# Varying a minibinder against TolA

The starting design was an 85-residue minibinder set against the cell envelope biogenesis protein TolA from Alcaligenaceae. Every structure and binding effect described here was computed, and none was measured.

Target sequence: MNTLFKRSLGGLAVGLGAAFTSFAVHAQAQVMTPDQIDARYDAARKQCDSMTGDQKETCLMQARTDRLNAQADAKAGKEKAEADRDASRTKRDANYDLAIKKCDAMSGDAEDKCRADAKTQFGK

Starting design: GPILTFEEAFEEAIERFMEEPAADELDIELDFRDENGKIRHATFDIYQPDPDEPNKFILNVITTSDDGQVGIIQASLELPRKKKQ

Modelled complex:
Amino acid sequence: MNTLFKRSLGGLAVGLGAAFTSFAVHAQAQVMTPDQIDARYDAARKQCDSMTGDQKETCLMQARTDRLNAQADAKAGKEKAEADRDASRTKRDANYDLAIKKCDAMSGDAEDKCRADAKTQFGK
Amino acid sequence: GPILTFEEAFEEAIERFMEEPAADELDIELDFRDENGKIRHATFDIYQPDPDEPNKFILNVITTSDDGQVGIIQASLELPRKKKQ
Repeated sequence: MNTLFKRSLGGLAVGLGAAFTSFAVHAQAQVMTPDQIDARYDAARKQCDSMTGDQKETCLMQARTDRLNAQADAKAGKEKAEADRDASRTKRDANYDLAIKKCDAMSGDAEDKCRADAKTQFGK
Repeated sequence: GPILTFEEAFEEAIERFMEEPAADELDIELDFRDENGKIRHATFDIYQPDPDEPNKFILNVITTSDDGQVGIIQASLELPRKKKQ
């Protein structure tokens, strides 16, 4: 769980009260920040201090492995989020272009209204 | 100058997005002060993934640390009103 994001979400939902809950935020898949990953790694390493021998070595390897997995998840999450955003933008732009193209078949005031409506529909 | 907390930066991004009710996306960079007092630079990215669900949006908060490590927080938003008809 992202501690910074979790605390901030809690503040928005609870600290603002009913009058300030004018929007809803639902947690989806969350990826830890670098600071959270490092903090979890340090805590996990400290848990190994009470162990010795092969048990300690396995404990330390588990901590390092968890850190590497979390770092890989964060990178994959960023790349996926950027790709999804780019896809959404590309789709919206293409549909806007299509809507405008349909307006070209009109003339006069009908064409002007068609273009204005398309701009409003697609936030242009 | 006044550096926002994360909560204030989060609210600022949503407020800017809501100021343009016809807009279907926003991508802004904000600085904020984290829980440890450090200044962070983040991209706040809001977009509507499905125009057939006009009140639902995705928020991405993307940060990069000095050593190139990436942080991302993704949340779904349900904003209080649909786009106008």

The binder's fourth strand paired with a target strand through backbone hydrogen bonds to Ala24 and His26. Its first helix lay against target Phe5, Ser8 and Leu12. Side chains from its sheet met a target helix bearing Lys78, Arg85 and Arg89, while binder Arg40 formed a salt bridge with target Asp35.

## Asp24 to Leu and Gly71 to Pro

Binder Asp24, in a loop, rested against target Arg92. Gly71, in the fourth strand, grazed target Met32, Thr33 and Pro34. Together the changes appeared to have little effect on predicted binding, and neither was kept.

Leu24 added contacts with target Phe122 and Gly123, and Pro71 met target Val31. The binder shifted, gaining a backbone hydrogen bond to target Gln28 but losing packing on Lys78 and Pro34. Gains and losses may have cancelled.

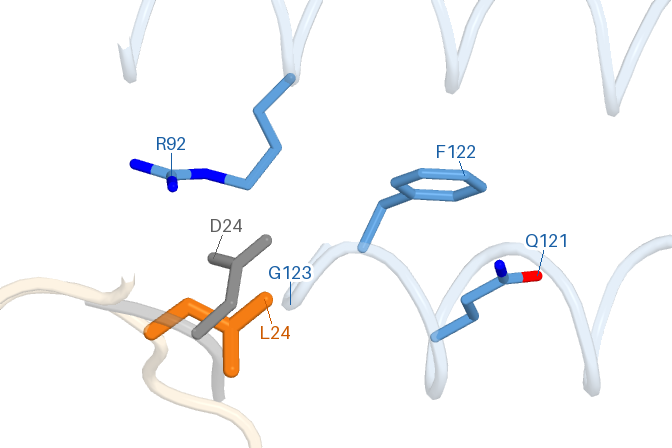
Asp24 to Leu near target Arg92, Phe122 and Gly123, with the old side chain gray, the new one orange and target residues blue. In every panel, a dashed line is a polar contact in that particular model; only those that persist from model to model count as bonds in the text.

## Glu35 to Asp and Ile62 to His

The binder's loop residue Glu35 brushed target Leu4 and Arg7, and Ile62, in the third strand, leaned on target Lys78. The model suggested that this pair lowered affinity, so it was dropped.

The candidate could not be placed reliably. A polar ring may suit the hydrocarbon stem of Lys78 less well than isoleucine, but either change could have been responsible.

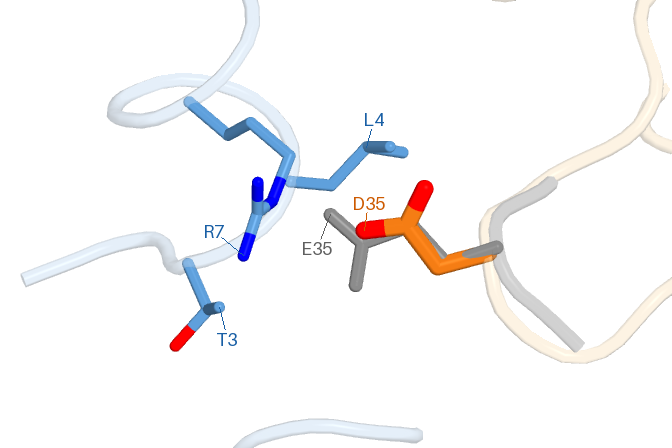
Glu35 to Asp, laid onto the earlier pose, near target Thr3, Leu4 and Arg7.

## Gln69 to Trp

Binder Gln69, in the fourth strand, touched target Pro34. With tryptophan there, the binder was expected to bind about equally well, and the starting design remained the running best.

The indole kept Pro34 and also reached target Ile37 and Gln71. Covering more surface here apparently brought no net benefit.

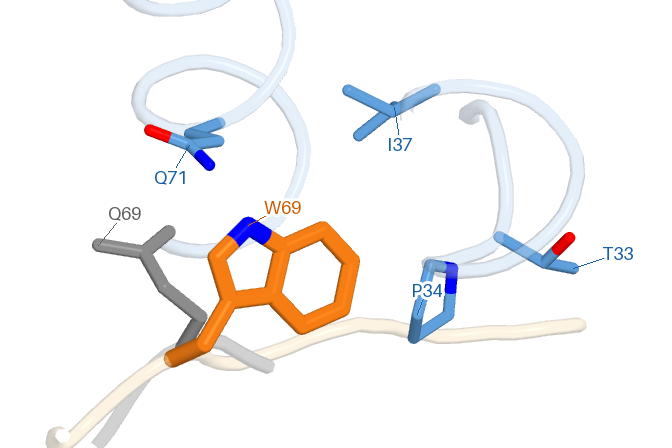
Gln69 to Trp near target Pro34, Ile37 and Gln71.

## Asp24 to Glu and Glu78 to Gln

Binder Asp24 lay against target Arg92, and Glu78, in the fourth strand, shared a backbone hydrogen bond with target Ala24. Against the running best, this candidate's predicted binding was judged roughly equivalent, and it was set aside.

The longer Glu24 extended to target Phe122 and Gly123, whereas Gln78 had no lasting contact. Extra loop packing may have offset the lost strand pairing.

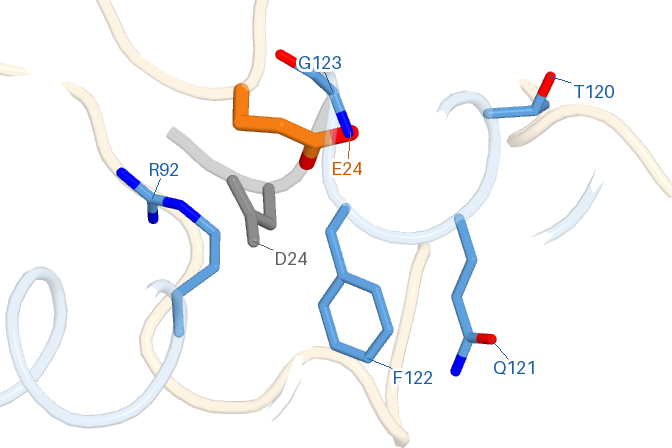
Asp24 to Glu near target Arg92, Phe122 and Gly123.

## Ser65 to Trp and Ile72 to Ser

Ser65, in the binder's third strand, touched target Pro34. Ile72, in the fourth, nestled among target Val31, Gly77 and Lys78. The pair was predicted to be affinity-reducing and was not kept.

No dependable pose emerged. Small, polar serine would plausibly leave the isoleucine's site underfilled, though the bulky tryptophan may also have interfered.

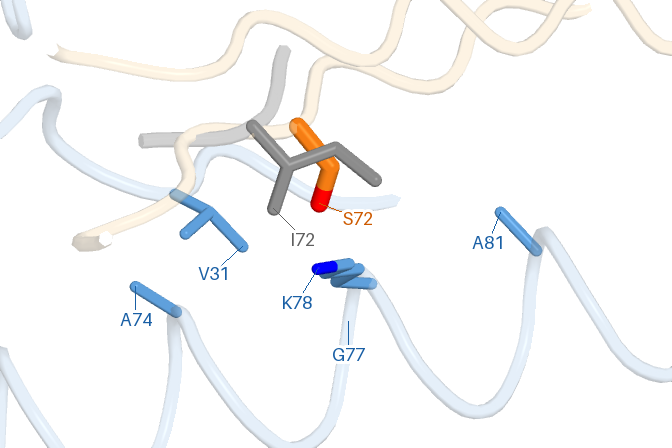
Ile72 to Ser near target Val31, Gly77 and Lys78.

## Ile73 to Pro and Ser76 to Thr

In the binder's fourth strand, Ile73 contacted target Phe5, while Ser76 hydrogen-bonded to target Gln28 and the backbone of His26. These changes weakened modelled binding and were discarded.

The binder's placement was uncertain. Proline lacks an amide hydrogen and constrains the backbone, so it may have distorted the pairing strand, although this candidate could not separate its effect from threonine's.

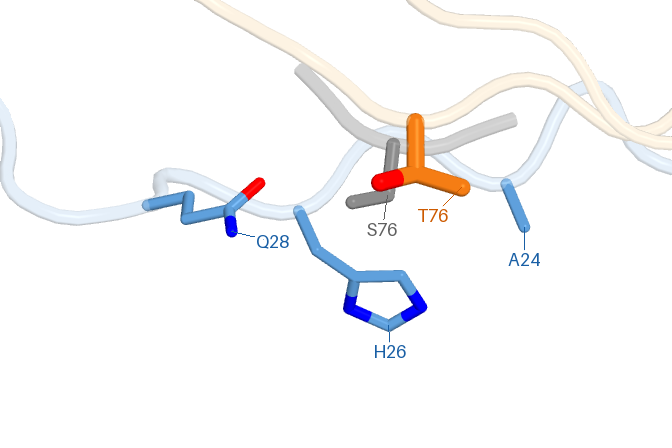
Ser76 to Thr near target Ala24, His26 and Gln28.

## Glu7 to Tyr and Tyr47 to Phe

Glu7, on the binder's first helix, met target Ser8. Tyr47, in the second strand, lay across target Arg85 and Ser88. The pair appeared to impair predicted binding, leaving the running best in place.

Without a trustworthy pose, contacts could not show whether the added ring, the lost charge or the missing hydroxyl mattered.

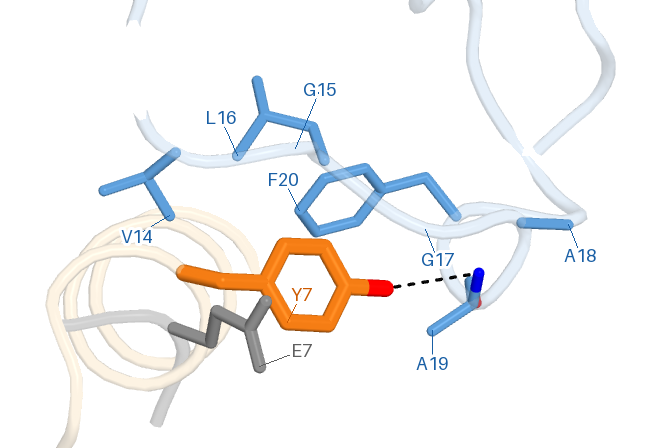
Glu7 to Tyr near the target stretch from Val14 to Phe20.

## Val70 to Trp and Ile72 to Arg

Both of these fourth-strand binder residues pressed on target Lys78, and Ile72 also touched target Val31 and Gly77. The model put affinity lower than before, and neither change was retained.

There was no reliable pose to inspect. Arginine would bring positive charge into a largely nonpolar site beside a lysine, and tryptophan would add bulk. Either could have been costly.

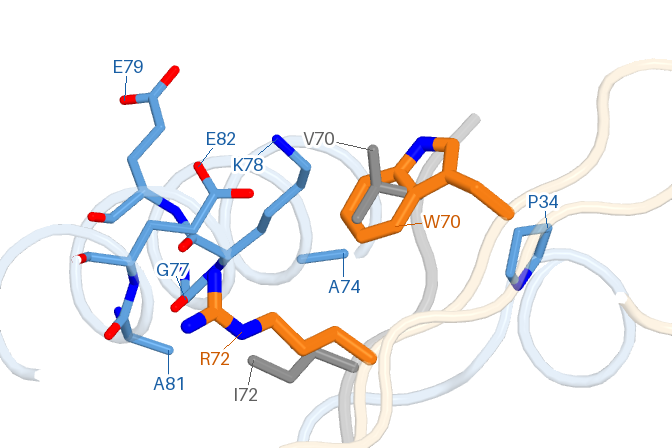
Val70 to Trp and Ile72 to Arg, laid onto the earlier pose, near target Ala74, Gly77, Lys78 and Ala81.

## Asp45 to Gln

Asp45, in the binder's second strand, lay against target Arg85 and formed a salt bridge with it. With glutamine in its place, the binder was expected to bind better, and this candidate became the running best.

Gln45 kept the packing without the salt bridge. Elsewhere, binder Phe10 reached target Phe23, binder Gln69 hydrogen-bonded to target Gln71, and binder Gln74 paired with the backbone of target Gln28. Glutamine generally suits strands better than aspartate, so a better-seated sheet may have outweighed the lost charge pair.

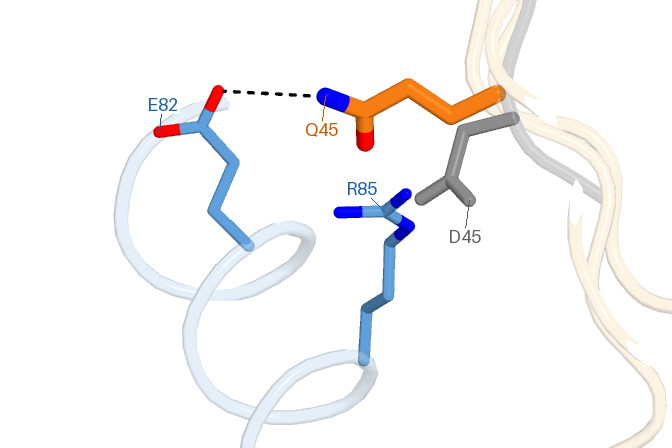
Asp45 to Gln near target Glu82 and Arg85.

## Ile73 to His and Leu79 to Ile

Binder Ile73 now touched target Leu9 and Thr33, and Leu79, just past the fourth strand, rested on target Phe23. The candidate's computed binding was judged comparable to that of the running best, and it was not adopted.

His73 kept Thr33 and Ile79 kept Phe23, although contacts with target Leu9, Gln28 and Gln71 fell away. Both positions seemed to allow some variation.

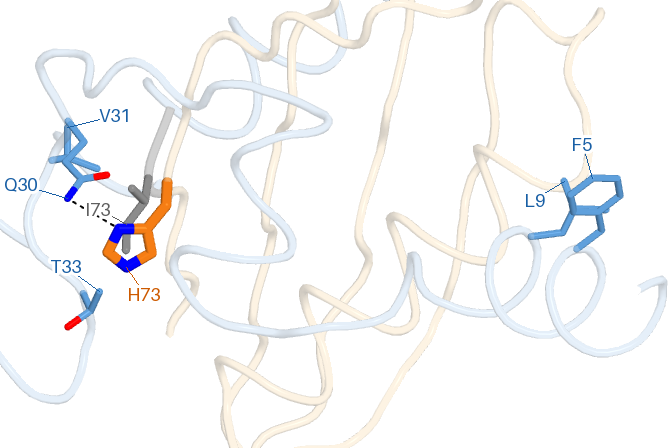
Ile73 to His near target Phe5, Leu9 and Thr33.

## Glu25 to Gln and Ile62 to His

Glu25, in the binder's first strand, formed salt bridges with target Arg85, Arg89 and Arg92. Binder Ile62 lay against target Lys78 and Glu82. The prediction marked this pair as strongly affinity-reducing, and it was rejected.

The model found no convincing pose. Removing a negative charge from an arginine cluster was a plausible cause, but histidine at position 62 had now appeared in two losing pairs and may have contributed.

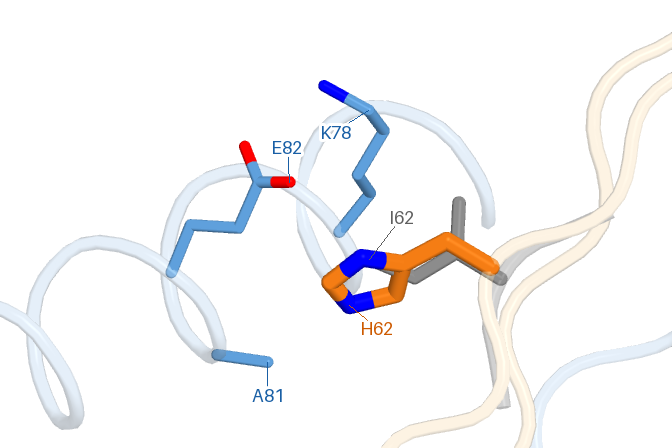
Ile62 to His, laid onto the earlier pose, near target Lys78, Ala81 and Glu82.

## Phe10 to Val and Gln45 to Asp

Phe10, on the binder's first helix, touched target Phe23, and binder Gln45 lay along target Arg85. The changes weakened predicted binding and were not carried forward.

Val10 made no consistent contact, probably because it was too short. Asp45 regained its salt bridge, while the backbone bond to target Gln28 and binder Ile62's contact with target Glu82 disappeared. Since aspartate had already ranked below glutamine here, valine's share of the loss was unclear.

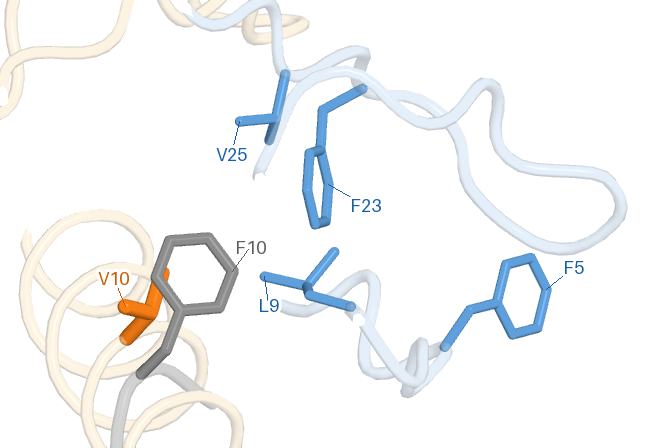
Phe10 to Val near target Phe23 and Val25.

## Asp24 to Leu and Asn36 to Ser

Binder Asp24 now formed a salt bridge as it lay against target Arg92, while Asn36, in another binder loop, had no stable target partner. The pair appeared to improve predicted binding, and both changes joined Gln45 in the running best.

Leu24 spread across target Arg92, Phe122 and Gly123, and Ser36 lightly touched target Asp35. A backbone hydrogen bond linked binder Gln48 to target Ser88, while the bond to target Gln71 was lost. Leucine's nonpolar packing may have helped, with Pro71 perhaps masking the benefit earlier, but leucine was never tested alone.

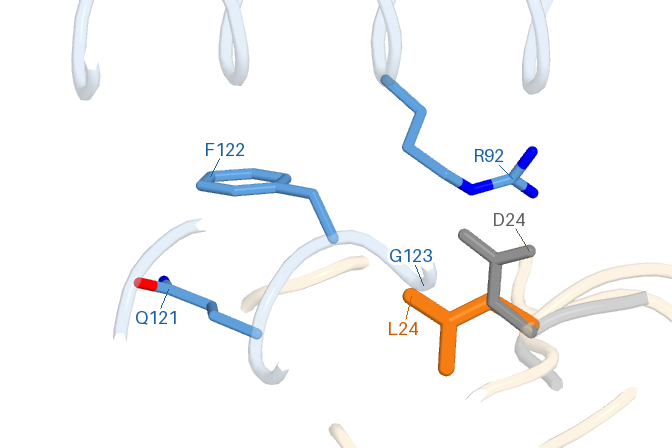
Asp24 to Leu near target Arg92, Gln121, Phe122 and Gly123.

## Ile73 to Pro

Binder Ile73 rested on target Thr33. The model suggested that proline alone left affinity lower than before, so isoleucine stayed.

Pro73 only skimmed target Val31, and the binder shifted. It gained packing on target Pro34 and Ala81, but its Glu35 came near the like-charged target Asp35. As histidine had been tolerated here, backbone distortion seemed a likelier cause than the loss of isoleucine itself.

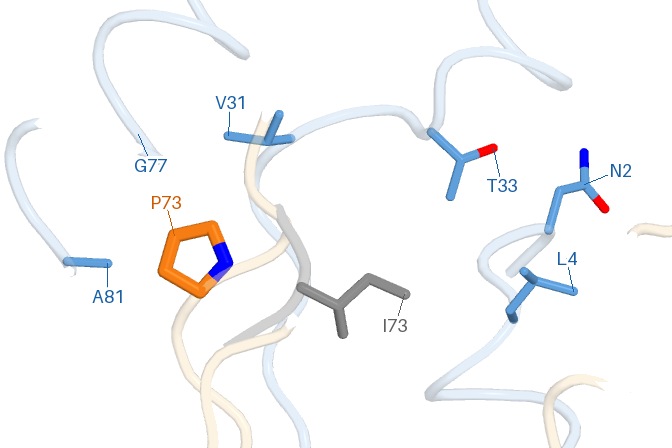
Ile73 to Pro near target Val31 and Thr33.

## Gly1 to Glu and Thr63 to Val

Gly1, at the binder's amino terminus, had no persistent target contact, and Thr63, in the third strand, grazed target Pro34. Compared with the running best, the candidate's modelled binding was judged worse, and it was dropped.

Glu1 stayed free and Val63 still only grazed Pro34. Binder Ile72 lost touch with target Ala74, but the contacts offered no clear explanation.

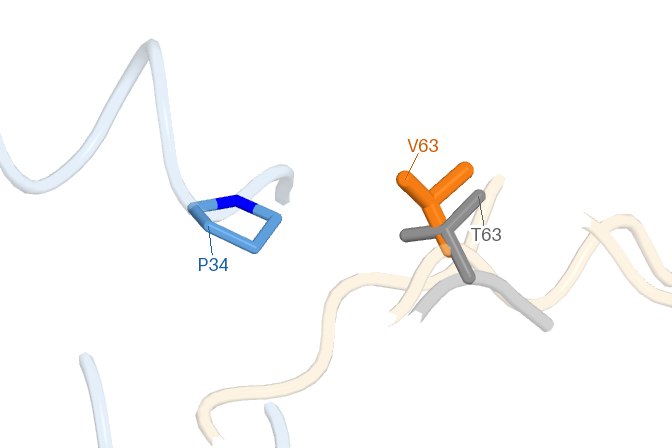
Thr63 to Val near target Pro34.

## Asp27 to Thr

Asp27, in the binder's first strand, formed a salt bridge with target Arg85. The change was computed to be affinity-reducing, and aspartate was retained.

Thr27 offered Arg85 a hydrogen bond instead, and binder Ile72 again lost target Ala74. Charge seemed to matter more here than at position 45, even though both faced the same arginine.

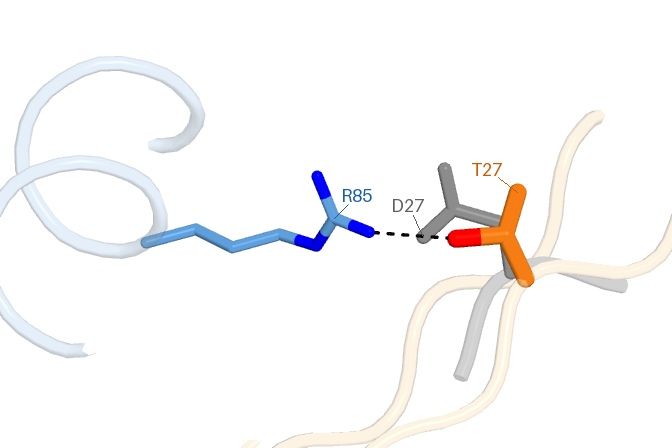
Asp27 to Thr near target Arg85.

## Asp34 to Ser and Gln74 to Asn

Asp34, in the binder's first strand, sat close to another negative charge, target Asp35. Gln74, in the fourth, paired with the backbone of target Gln28. These changes strengthened predicted binding, and both entered the running best.

Ser34 hydrogen-bonded to target Asp35, as did the backbone at binder Glu35 and Ser36, while Asn74 preserved the strand pairing. Binder Asn60 gained a bond to the backbone of target Ala81, and some contacts with target Ser22, Phe23 and Ser88 were lost. Replacing repulsion with hydrogen bonds was a likely explanation, though neither change was isolated.

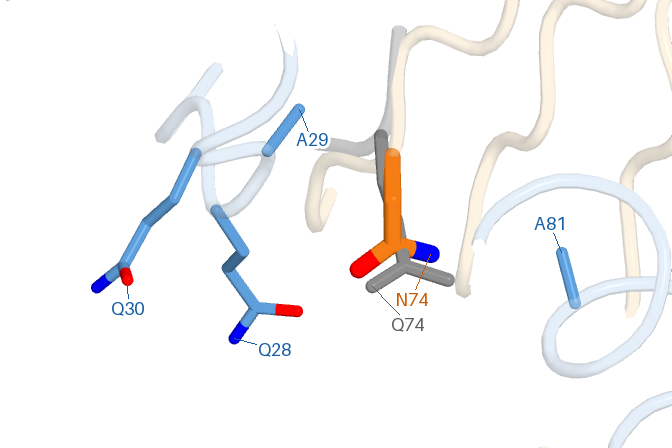
Gln74 to Asn near target Gln28, Ala29 and Gln30.

## Val70 to Trp

Binder Val70 sat against target Lys78. With tryptophan substituted, the binder was expected to bind far worse, so valine stayed.

Trp70 still touched Lys78, but binder Glu25 lost its packing on target Arg89, and binder Asn60 lost its bond to target Ala81. The large ring may have disturbed how the sheet lay along the target helix.

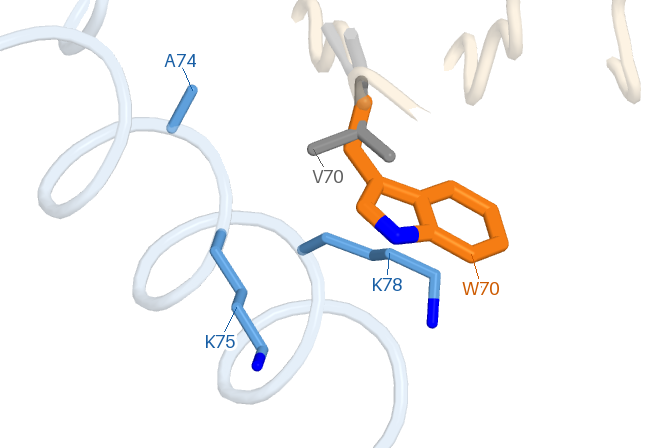
Val70 to Trp near target Ala74, Lys75 and Lys78.

## The final design

The overall best combined Asp24 to Leu, Asp34 to Ser, Asn36 to Ser, Asp45 to Gln and Gln74 to Asn. Its predicted binding was far better than the starting design's, and its interface was modelled with confidence.

Final design: GPILTFEEAFEEAIERFMEEPAALELDIELDFRSESGKIRHATFQIYQPDPDEPNKFILNVITTSDDGQVGIINASLELPRKKKQ

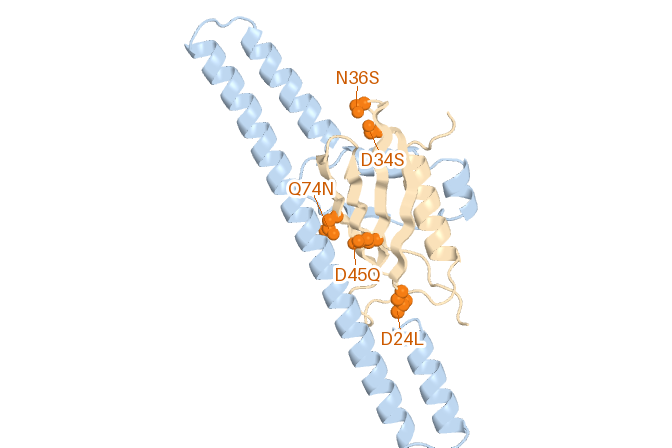
The whole final complex, with the target pale blue, the binder pale orange and side chains that differ from the start as orange spheres.

## What this target wants from a binder

The predictions favored an unbroken fourth strand, with binder positions 74, 76 and 78 pairing with the backbone of target Gln28, His26 and Ala24. Nonpolar side chains surrounded this pairing. Binder Phe10, Leu77 and Leu79 covered target Phe23 and Val25, while the branched Ile62, Val70 and Ile72 fitted around target Lys78.

At the target's cluster of Arg85, Arg89 and Arg92, the favored binder had acidic residues at 25 and 27, neutral glutamine at 45, tyrosine at 47 and a leucine at 24 that reached target Phe122. Near target Asp35, it had small, uncharged hydrogen-bonding residues at 34 and 36 alongside the positive Arg40. Of these preferences, only those at 27 and 45 were isolated by single changes.

The predictions argued against proline at binder position 73, tryptophan at 70, aspartate at 45 and trading the acid at 27 for threonine. Less directly, paired changes counted against polar or charged residues at 72, histidine at 62, neutralizing Glu25 and leaving an acid at 34 beside target Asp35.